Interviewer: The target is a DUF4352 domain-containing protein from Halobacteria: MGDPGTSGTSDGTSGTSDGTSGTSDGTSGTSDGTSGDNNVRTHQMGESFTVGDEGQSIEYNVQDAYSTSYISGPIERQEADGQYIILTLSMENVGDESVDITTNHFTMVDSQDRTFDASSEQTLWVESDPRIQVEGVSFEQLQPGITTEGAVVFQVPEGASEIQFKVEPTGPFSNADEHYVELELEQLEE

The starting nanobody, numbered sequentially along its chain, is: QVQLVESGGGLVRTGGSLRLSCAASGSINPYSIYKWYRQAPGLQREWIATIFGADRLRYASSVEGRFTGSRENEETVYLYLNNLEPEDTAVYYCEVVDLLRVGRYWGQGTQVTVSS

Computed backbone of the complex, before any changes:
């Protein structure tokens, strides 16, 4: 099973909570793109939705979305140029193949169609911030049936508005549906 | 380059206590944080605690109130396991995350077995 020193089995919280998958308060309307058309799907926080196809499918659920001007480090804090947005989410491999997870699958899009890539550096630094209760997402090989939780950090301009979270497929796809999550940002307190 | 060695595991009766140690060597720096995990047979690895510094610690709800972490110095952290129950039986692992050099390092684990 998971070996010490490998990143593929790490989860930052108790991963034995099997209740993170399935129908929490999400709608039964999870569409799967049965026609093969590339559709734009817009989801709400707390709603489970599946990204990917044929054996490489991950079920996502965005649990929290925070804004903050800084991330606490072990010694000093990291001040945002603009603002940090910190998402927490669960991910379950609902396919039948192992899937490599990185932050490269995650972006944010604002009302002006500007895109912001996840920050792997700040995502690592969030692990030192006591306000955040899950590990930052790093490279992980997620086996079929396994659920993990993680945090992802973005840096966006102060004036950015109507920010949506975009999730891309984890495999080498060029033809997957687009998935967006509307965010309800909560400002983190000190 | 960092190497970690966990120790202090063993066989203990229900209600007993143990102190686990994690000793790091190599290129340790002040930007290092430590985490404890455990993995019971047939289950996925479970996060237990994060030790950011001497006064900044976080615990999983499953162990809060029973387990206490501490950090002696940059190279040594402890996990005190109290009121142990059979479901705490697992291999316990220490991880150090080097935020400055962006690296993660794991030890080989130490077995804790709690008998009823």
């Amino acid at each position: 099973m998971g070996d010490p020193g490998t990143s593929g089995t790490s989860d930052g919280t108790s991963g034995t909570s099997d209740g993170t998958s399935g129908t929490s308060d999400g709608t039964s309307g999870t569409s799967d793109g049965t026609s093969g058309d590339n559709n734009v799907r817009t989801h709400q926080m707390g709603e489970s939705f599946t990204v990917g196809d044929e054996g490489q499918s991950i079920e996502y659920n965005v649990q929290d979305a925070y804004s903050t001007s800084y991330i606490s480090g072990p010694i000093e804090r990291q001040e945002a140029d603009g603002q940090y947005i910190i998402l927490t989410l669960s991910m379950e491999n609902v396919g039948d193949e192992s899937v490599d997870i990185t932050t490269n699958h995650f972006t944010m899009v604002d009302s002006q169609d500007r895109t912001f890539d996840a920050s792997s550096e700040q995502t690592l630094w969030v692990e030192s911030d006591p306000r955040i209760q899950v590990e930052g997402v790093s490279f992980e090989q997620l086996q079929p049936g396994i659920t993990t939780e993680g945090a992802v950090v973005f840096q966006v301009p102060e004036g950015a508005s109507e920010i949506q979270f975009k999730v891309e497929p984890t495999g080498p796809f060029s033809n997957a549906d687009e998935h967006y999550v509307e965010l309800e940002l909560e400002q983190l307190e000190e | 380059q960092v190497q970690l060695v966990e120790s202090g595991g063993g066989l203990v009766r229900t209600g007993g206590s143990l102190r686990l140690s994690c000793a790091a060597s190599g290129s340790i720096n002040p930007y290092s944080i430590y985490k404890w995990y455990r993995q019971a047979p047939g289950l996925q690895r479970e996060w237990i605690a994060t030790i950011f510094g001497a006064d900044r610690l976080r615990y999983a709800s499953s162990v809060e109130g029973r387990f206490t972490g501490s950090r002696e110095n940059e190279e040594t952290v402890y996990l005190y396991l109290n009121n142990l129950e059979p479901e705490d039986t697992a291999v316990y692992y220490c991880e150090v995350v080097d935020l400055l050099r962006v690296g993660r390092y794991w030890g080989q684990g130490t077995q804790v077995t709690v008998s009823s």

Where do they meet?

Designer: Around the target's Leu124–Ser128 helical stretch, the following loop through Glu135, and another loop carrying Pro74 and Ile75. All structures and binding effects here are model predictions, untested by experiment.

Interviewer: What does Y31M/I33F/R56Y do?

Designer: It gives a predicted gain and becomes the reference, the design to beat. In CDR1, flexible Met31 keeps tyrosine's contacts with target Ile75 and Trp125 and adds Gly73, Pro74 and Glu76. Phe33 stays on target Glu127 and Ser128 but leaves Pro74. CDR2's Tyr56 trades arginine's hydrogen bonds for packing on target Pro130. The pose shifts, and framework Gln44 reaches the backbone of target Gln141 and Gln143. No single substitution can take the credit.

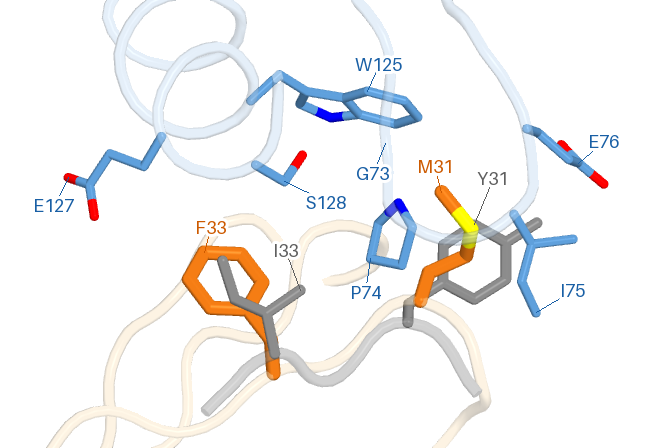
Y31M/I33F near target Pro74, Ile75, Trp125 and Glu127, with old side chains gray, new ones orange and target residues blue. The close-ups each come from a single predicted structure, whose polar contacts are dashed; some don't hold up in repeat predictions, and the text doesn't count them.

Interviewer: And L99F/R104F, in CDR3?

Designer: A large predicted loss, with no reliable pose. In the reference, Leu99 lies against target Pro74, Leu124 and Trp125, while Arg104 forms a salt bridge with target Glu127. Added bulk, lost charge or both could be responsible.

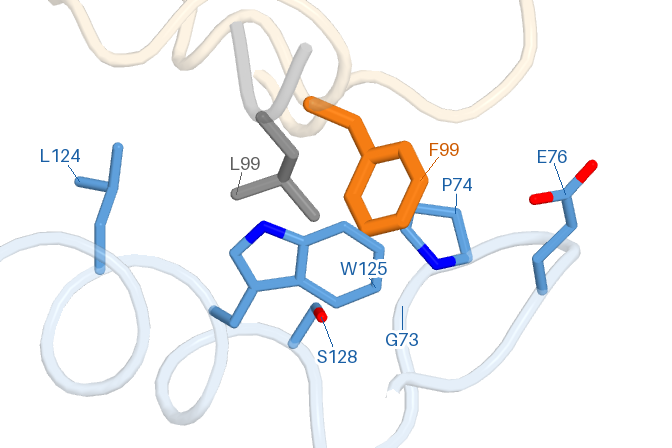
L99F laid onto the earlier pose, near target Pro74, Leu124 and Trp125.

Interviewer: What about L99K/V102F?

Designer: The modelled interaction gets much weaker, and the binder's placement becomes uncertain. Lysine would bring charge to Leu99's hydrophobic contact, and phenylalanine may crowd the spot where Val102 meets target Glu121 and Leu124.

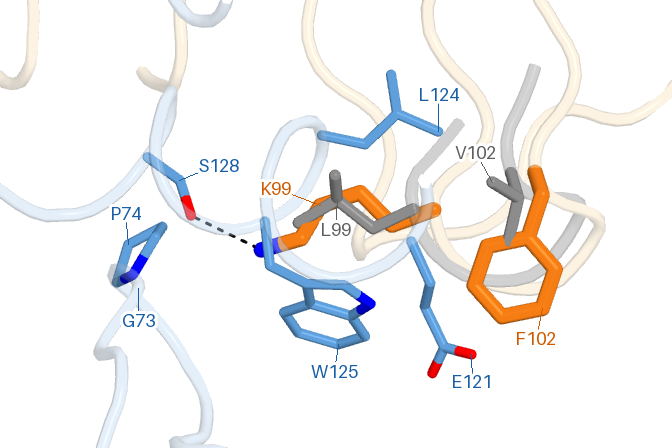
L99K/V102F near target Glu121, Leu124 and Trp125.

Interviewer: How does F52T fare, in CDR2?

Designer: It brings a large predicted gain and is the new reference. Phenylalanine rested on target Glu127 and Ser128; threonine touches only Ser128. Meanwhile, binder Phe33 reaches target Pro74, and binder Gln44 hydrogen-bonds to target Glu140, though a few other contacts go. A smaller side chain probably lets the binder seat better.

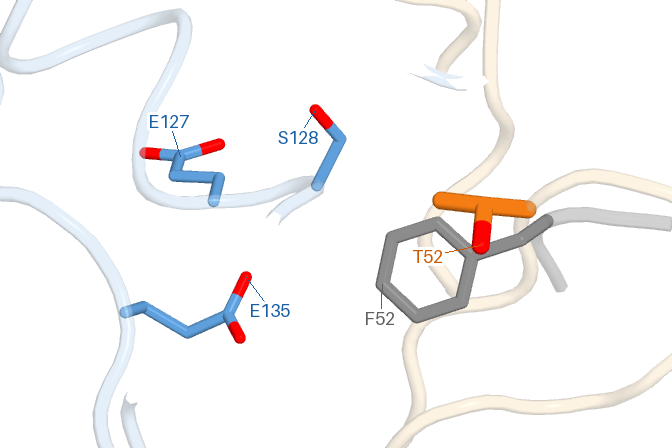
F52T near target Glu127, Ser128 and Glu135.

Interviewer: Then A54P/V102L?

Designer: The modelled interaction gets stronger, so both carry forward into the reference. Val102 was by now only grazing target Leu124, whereas the longer leucine packs against it and Glu121. Position 54 makes no lasting contact either way, but proline might stiffen CDR2, so either substitution could contribute.

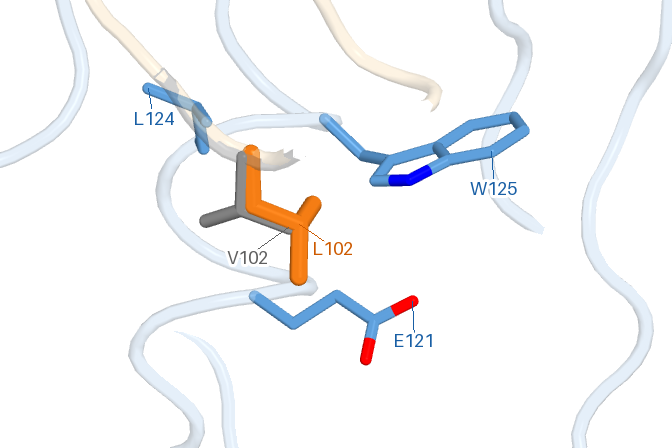
V102L near target Glu121, Leu124 and Trp125, with the old binder laid onto the new pose.

Interviewer: What happens with P30I, in CDR1?

Designer: A predicted loss. Both residues pack against target Ile75, so the local contacts don't explain it. Proline's rigidity may help shape the loop.

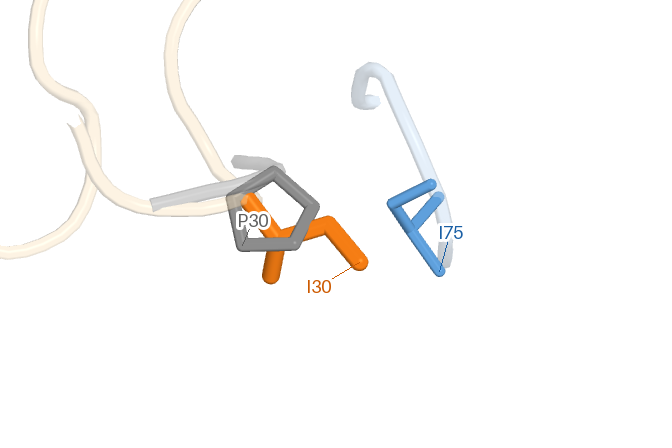
P30I beside target Ile75.

Interviewer: And I28V/L57M?

Designer: Predicted binding is essentially unchanged, and the reference stands. Neither binder position touches the target consistently, before or after.

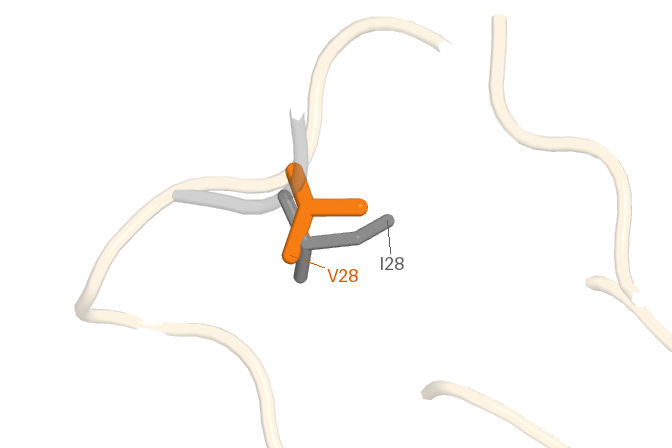
I28V, with no target residue close enough to draw.

Interviewer: What does L99Y do?

Designer: It causes a large predicted loss, leaving no dependable pose. Here position 99 alone is responsible. With the phenylalanine and lysine designs, this suggests that target Leu124 and Trp125 favor a compact, aliphatic partner.

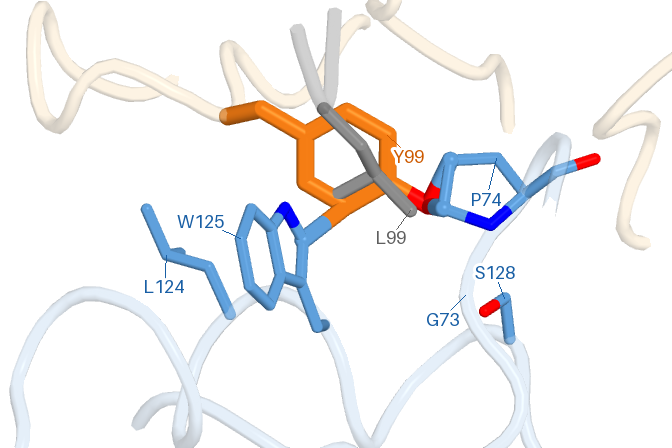
L99Y near target Pro74, Leu124 and Trp125.

Interviewer: And R101Q, nearby in CDR3?

Designer: The modelled interaction holds about steady. Neither side chain engages the target persistently, so this charge seems dispensable. The reference keeps arginine.

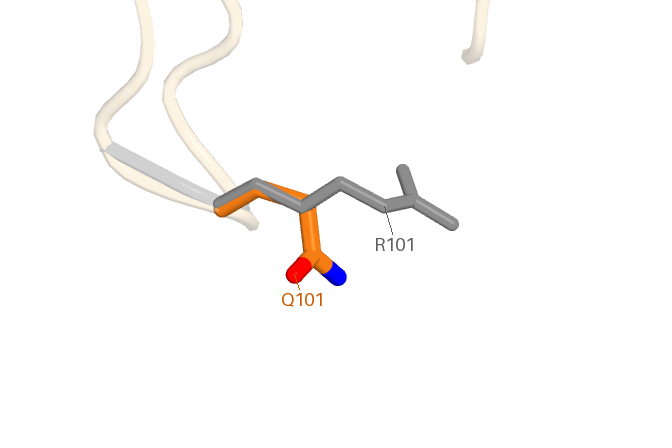
R101Q, with the old binder laid onto the new pose and no target residue near enough to show.

Interviewer: What about T52F?

Designer: That reversal is a large predicted loss. The ring regains target Glu127, but binder Gln44 loses its hold on target Leu142 and Gln143. Extra local contact apparently comes at the expense of the overall fit.

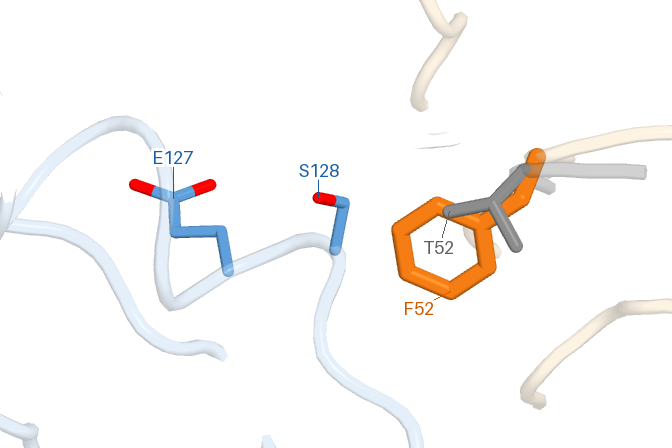
T52F against target Glu127 and Ser128.

Interviewer: How does S32P/V97P/G103L come out?

Designer: The modelled interaction gets far weaker, with no convincing pose. In the reference, Ser32 brushes target Pro74, Val97 packs on target Leu124, and Gly103 makes no stable contact. The prolines could distort CDR1 and CDR3, but this design cannot separate the causes.

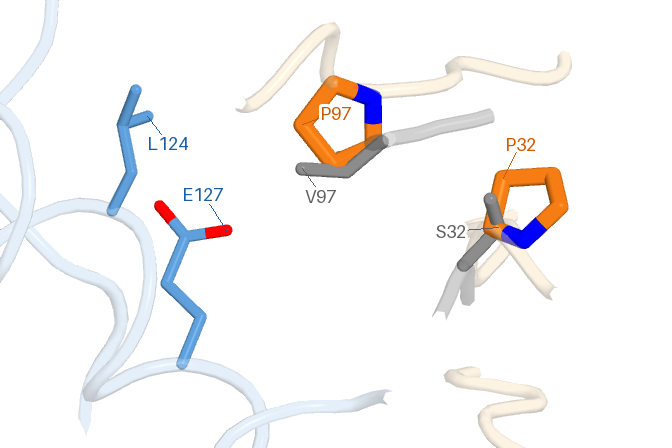
S32P and V97P near target Leu124 and Glu127.

Interviewer: And P30I/M31Y/T52Y?

Designer: A large predicted loss. Ile30 still meets target Ile75, and Tyr31 gives up target Pro74 while hydrogen-bonding to Glu76. Tyr52 bonds to target Glu127's backbone, yet binder Gln44 again leaves target Leu142 and Gln143. This echoes the phenylalanine at 52, although P30I carries its own penalty and Tyr31's share is unknown.

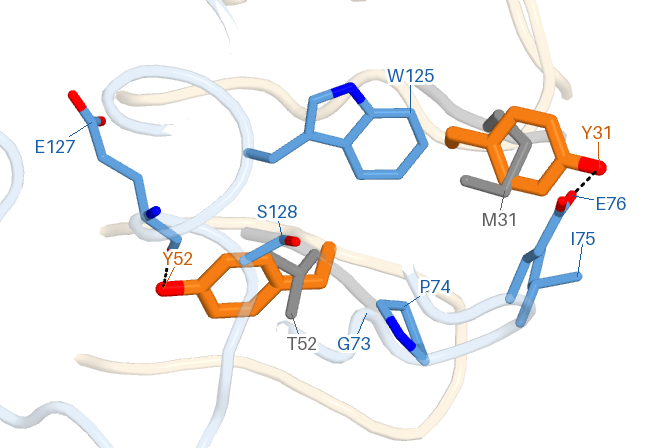
M31Y and T52Y near target Pro74, Glu76, Glu127 and Ser128.

Interviewer: What does G53T do, in CDR2?

Designer: It makes no real predicted difference and isn't kept. Threonine reaches target Pro74, where glycine had no regular contact, so an added contact need not help.

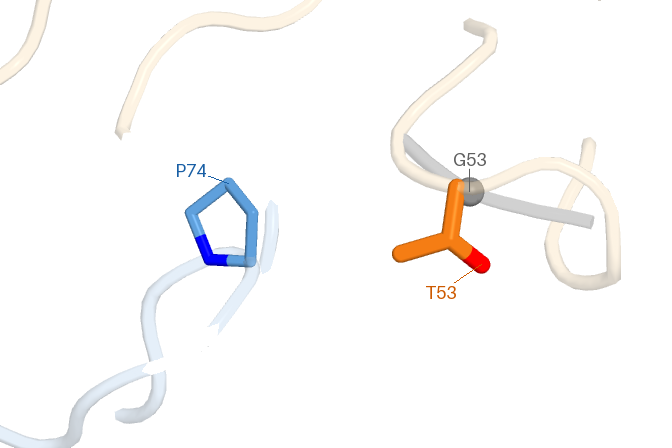
G53T beside target Pro74.

Interviewer: And combined, as G53T/D55E?

Designer: Again the modelled interaction is about level with the reference. Thr53 meets target Pro74, while binder position 55 stays acidic and makes no sustained contact.

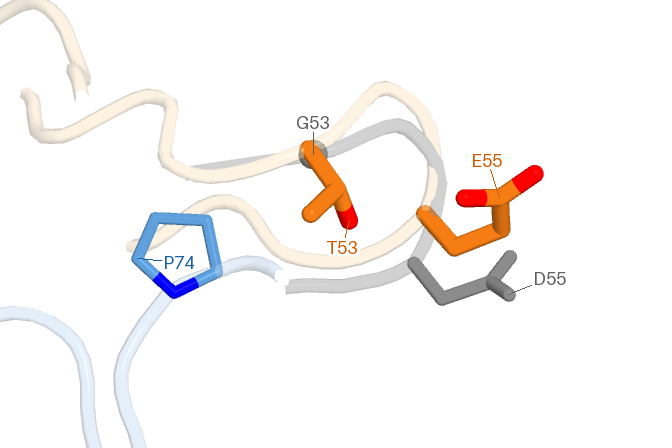
G53T/D55E near target Pro74.

Interviewer: What about I28V alone?

Designer: Predicted binding hardly moves, so Ile28 stays. Neither side chain settles against the target, which probably makes the missing methyl group unimportant.

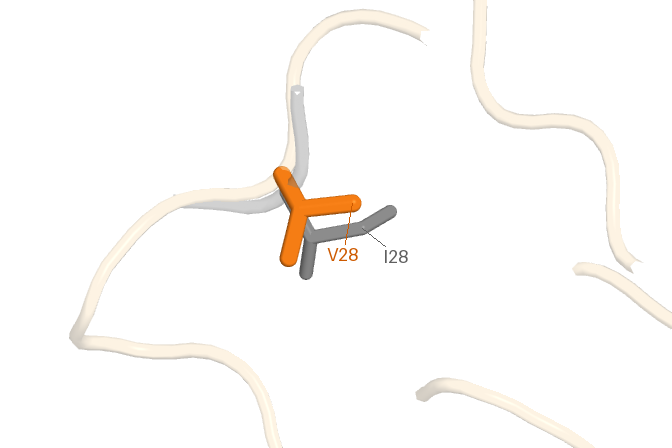
I28V, with no target residue within drawing range.

Interviewer: How does T50I fare, in CDR2?

Designer: The modelled interaction gets weaker. Threonine's hydroxyl hydrogen-bonds to target Glu135; isoleucine cannot, and only skims Glu127. The pose shifts and binder Gln44 loses target Leu142 and Gln143, suggesting that the hydroxyl helps position the binder.

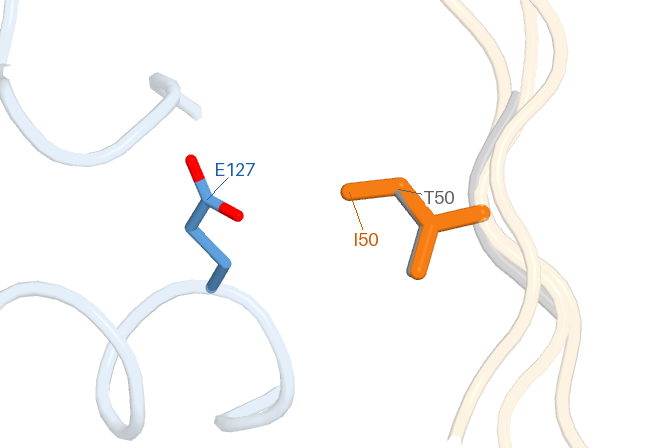
T50I near target Glu127, with the old binder laid onto the new pose.

Interviewer: And G103L by itself?

Designer: No appreciable predicted change, and it isn't adopted. Neither residue engages the target, though binder Gln44 loses some packing. That points to one or both prolines as the likelier problem in S32P/V97P/G103L.

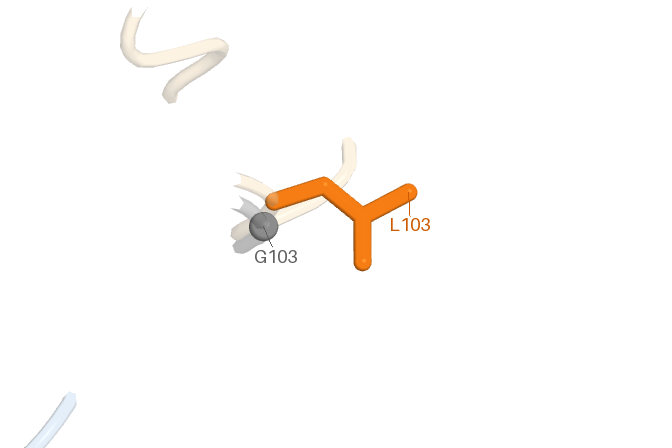
G103L, with no target residue close enough to appear.

Interviewer: What does K35F do, in CDR1?

Designer: It produces a large predicted loss, and no trustworthy pose emerges. Lys35 forms salt bridges with target Glu127 and Glu135. An uncharged ring would likely leave those carboxylates poorly compensated.

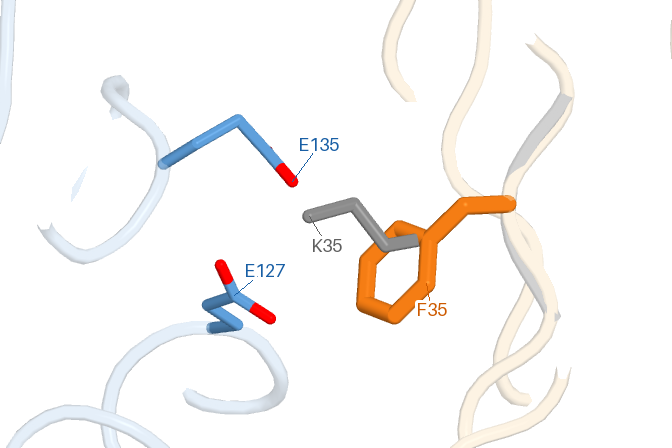
K35F laid onto the earlier pose, near target Glu127 and Glu135.

Interviewer: Which design is best overall?

Designer: The one carrying Y31M/I33F/F52T/A54P/R56Y/V102L, a large predicted gain over the start, with a confidently modelled interface: QVQLVESGGGLVRTGGSLRLSCAASGSINPMSFYKWYRQAPGLQREWIATITGPDYLRYASSVEGRFTGSRENEETVYLYLNNLEPEDTAVYYCEVVDLLRLGRYWGQGTQVTVSS

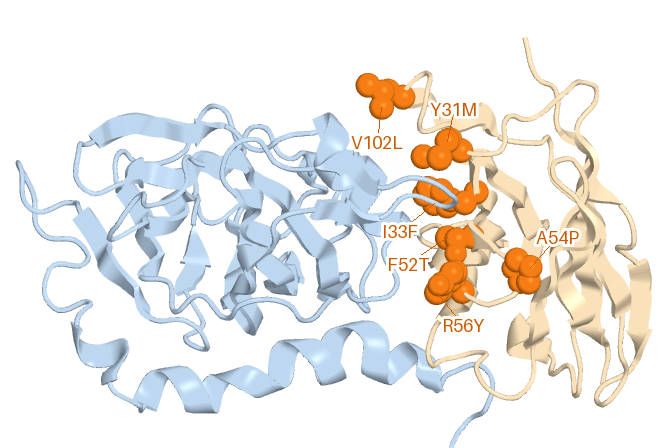
The final complex, with the target pale blue, the binder pale orange and side chains that differ from the start as orange spheres.

Interviewer: So what does this target want from a binder?

Designer: The predictions favor positive and polar partners for its Glu127 and Glu135, above all binder Lys35 and Thr50, alongside Arg58 and Arg104. Around target Leu124 and Trp125, they favor aliphatic side chains: Leu99, flanked by Val97 and Leu102. Binder Pro30 and Met31 cover the target's Ile75 loop, and a small Thr52 suits target Ser128. Binder Phe33 packs on the helix, Tyr56 on target Pro130, and Gln44 hydrogen-bonds along target Glu140–Gln143, though none of these is varied alone.

The predictions argue against aromatics at binder positions 35, 52 and 99, isoleucine at 30 or 50, and probably prolines at 32 and 97 together. The substitutions tried at 28, 53, 55, 57, 101 and 103 appear tolerated but offer no predicted gain.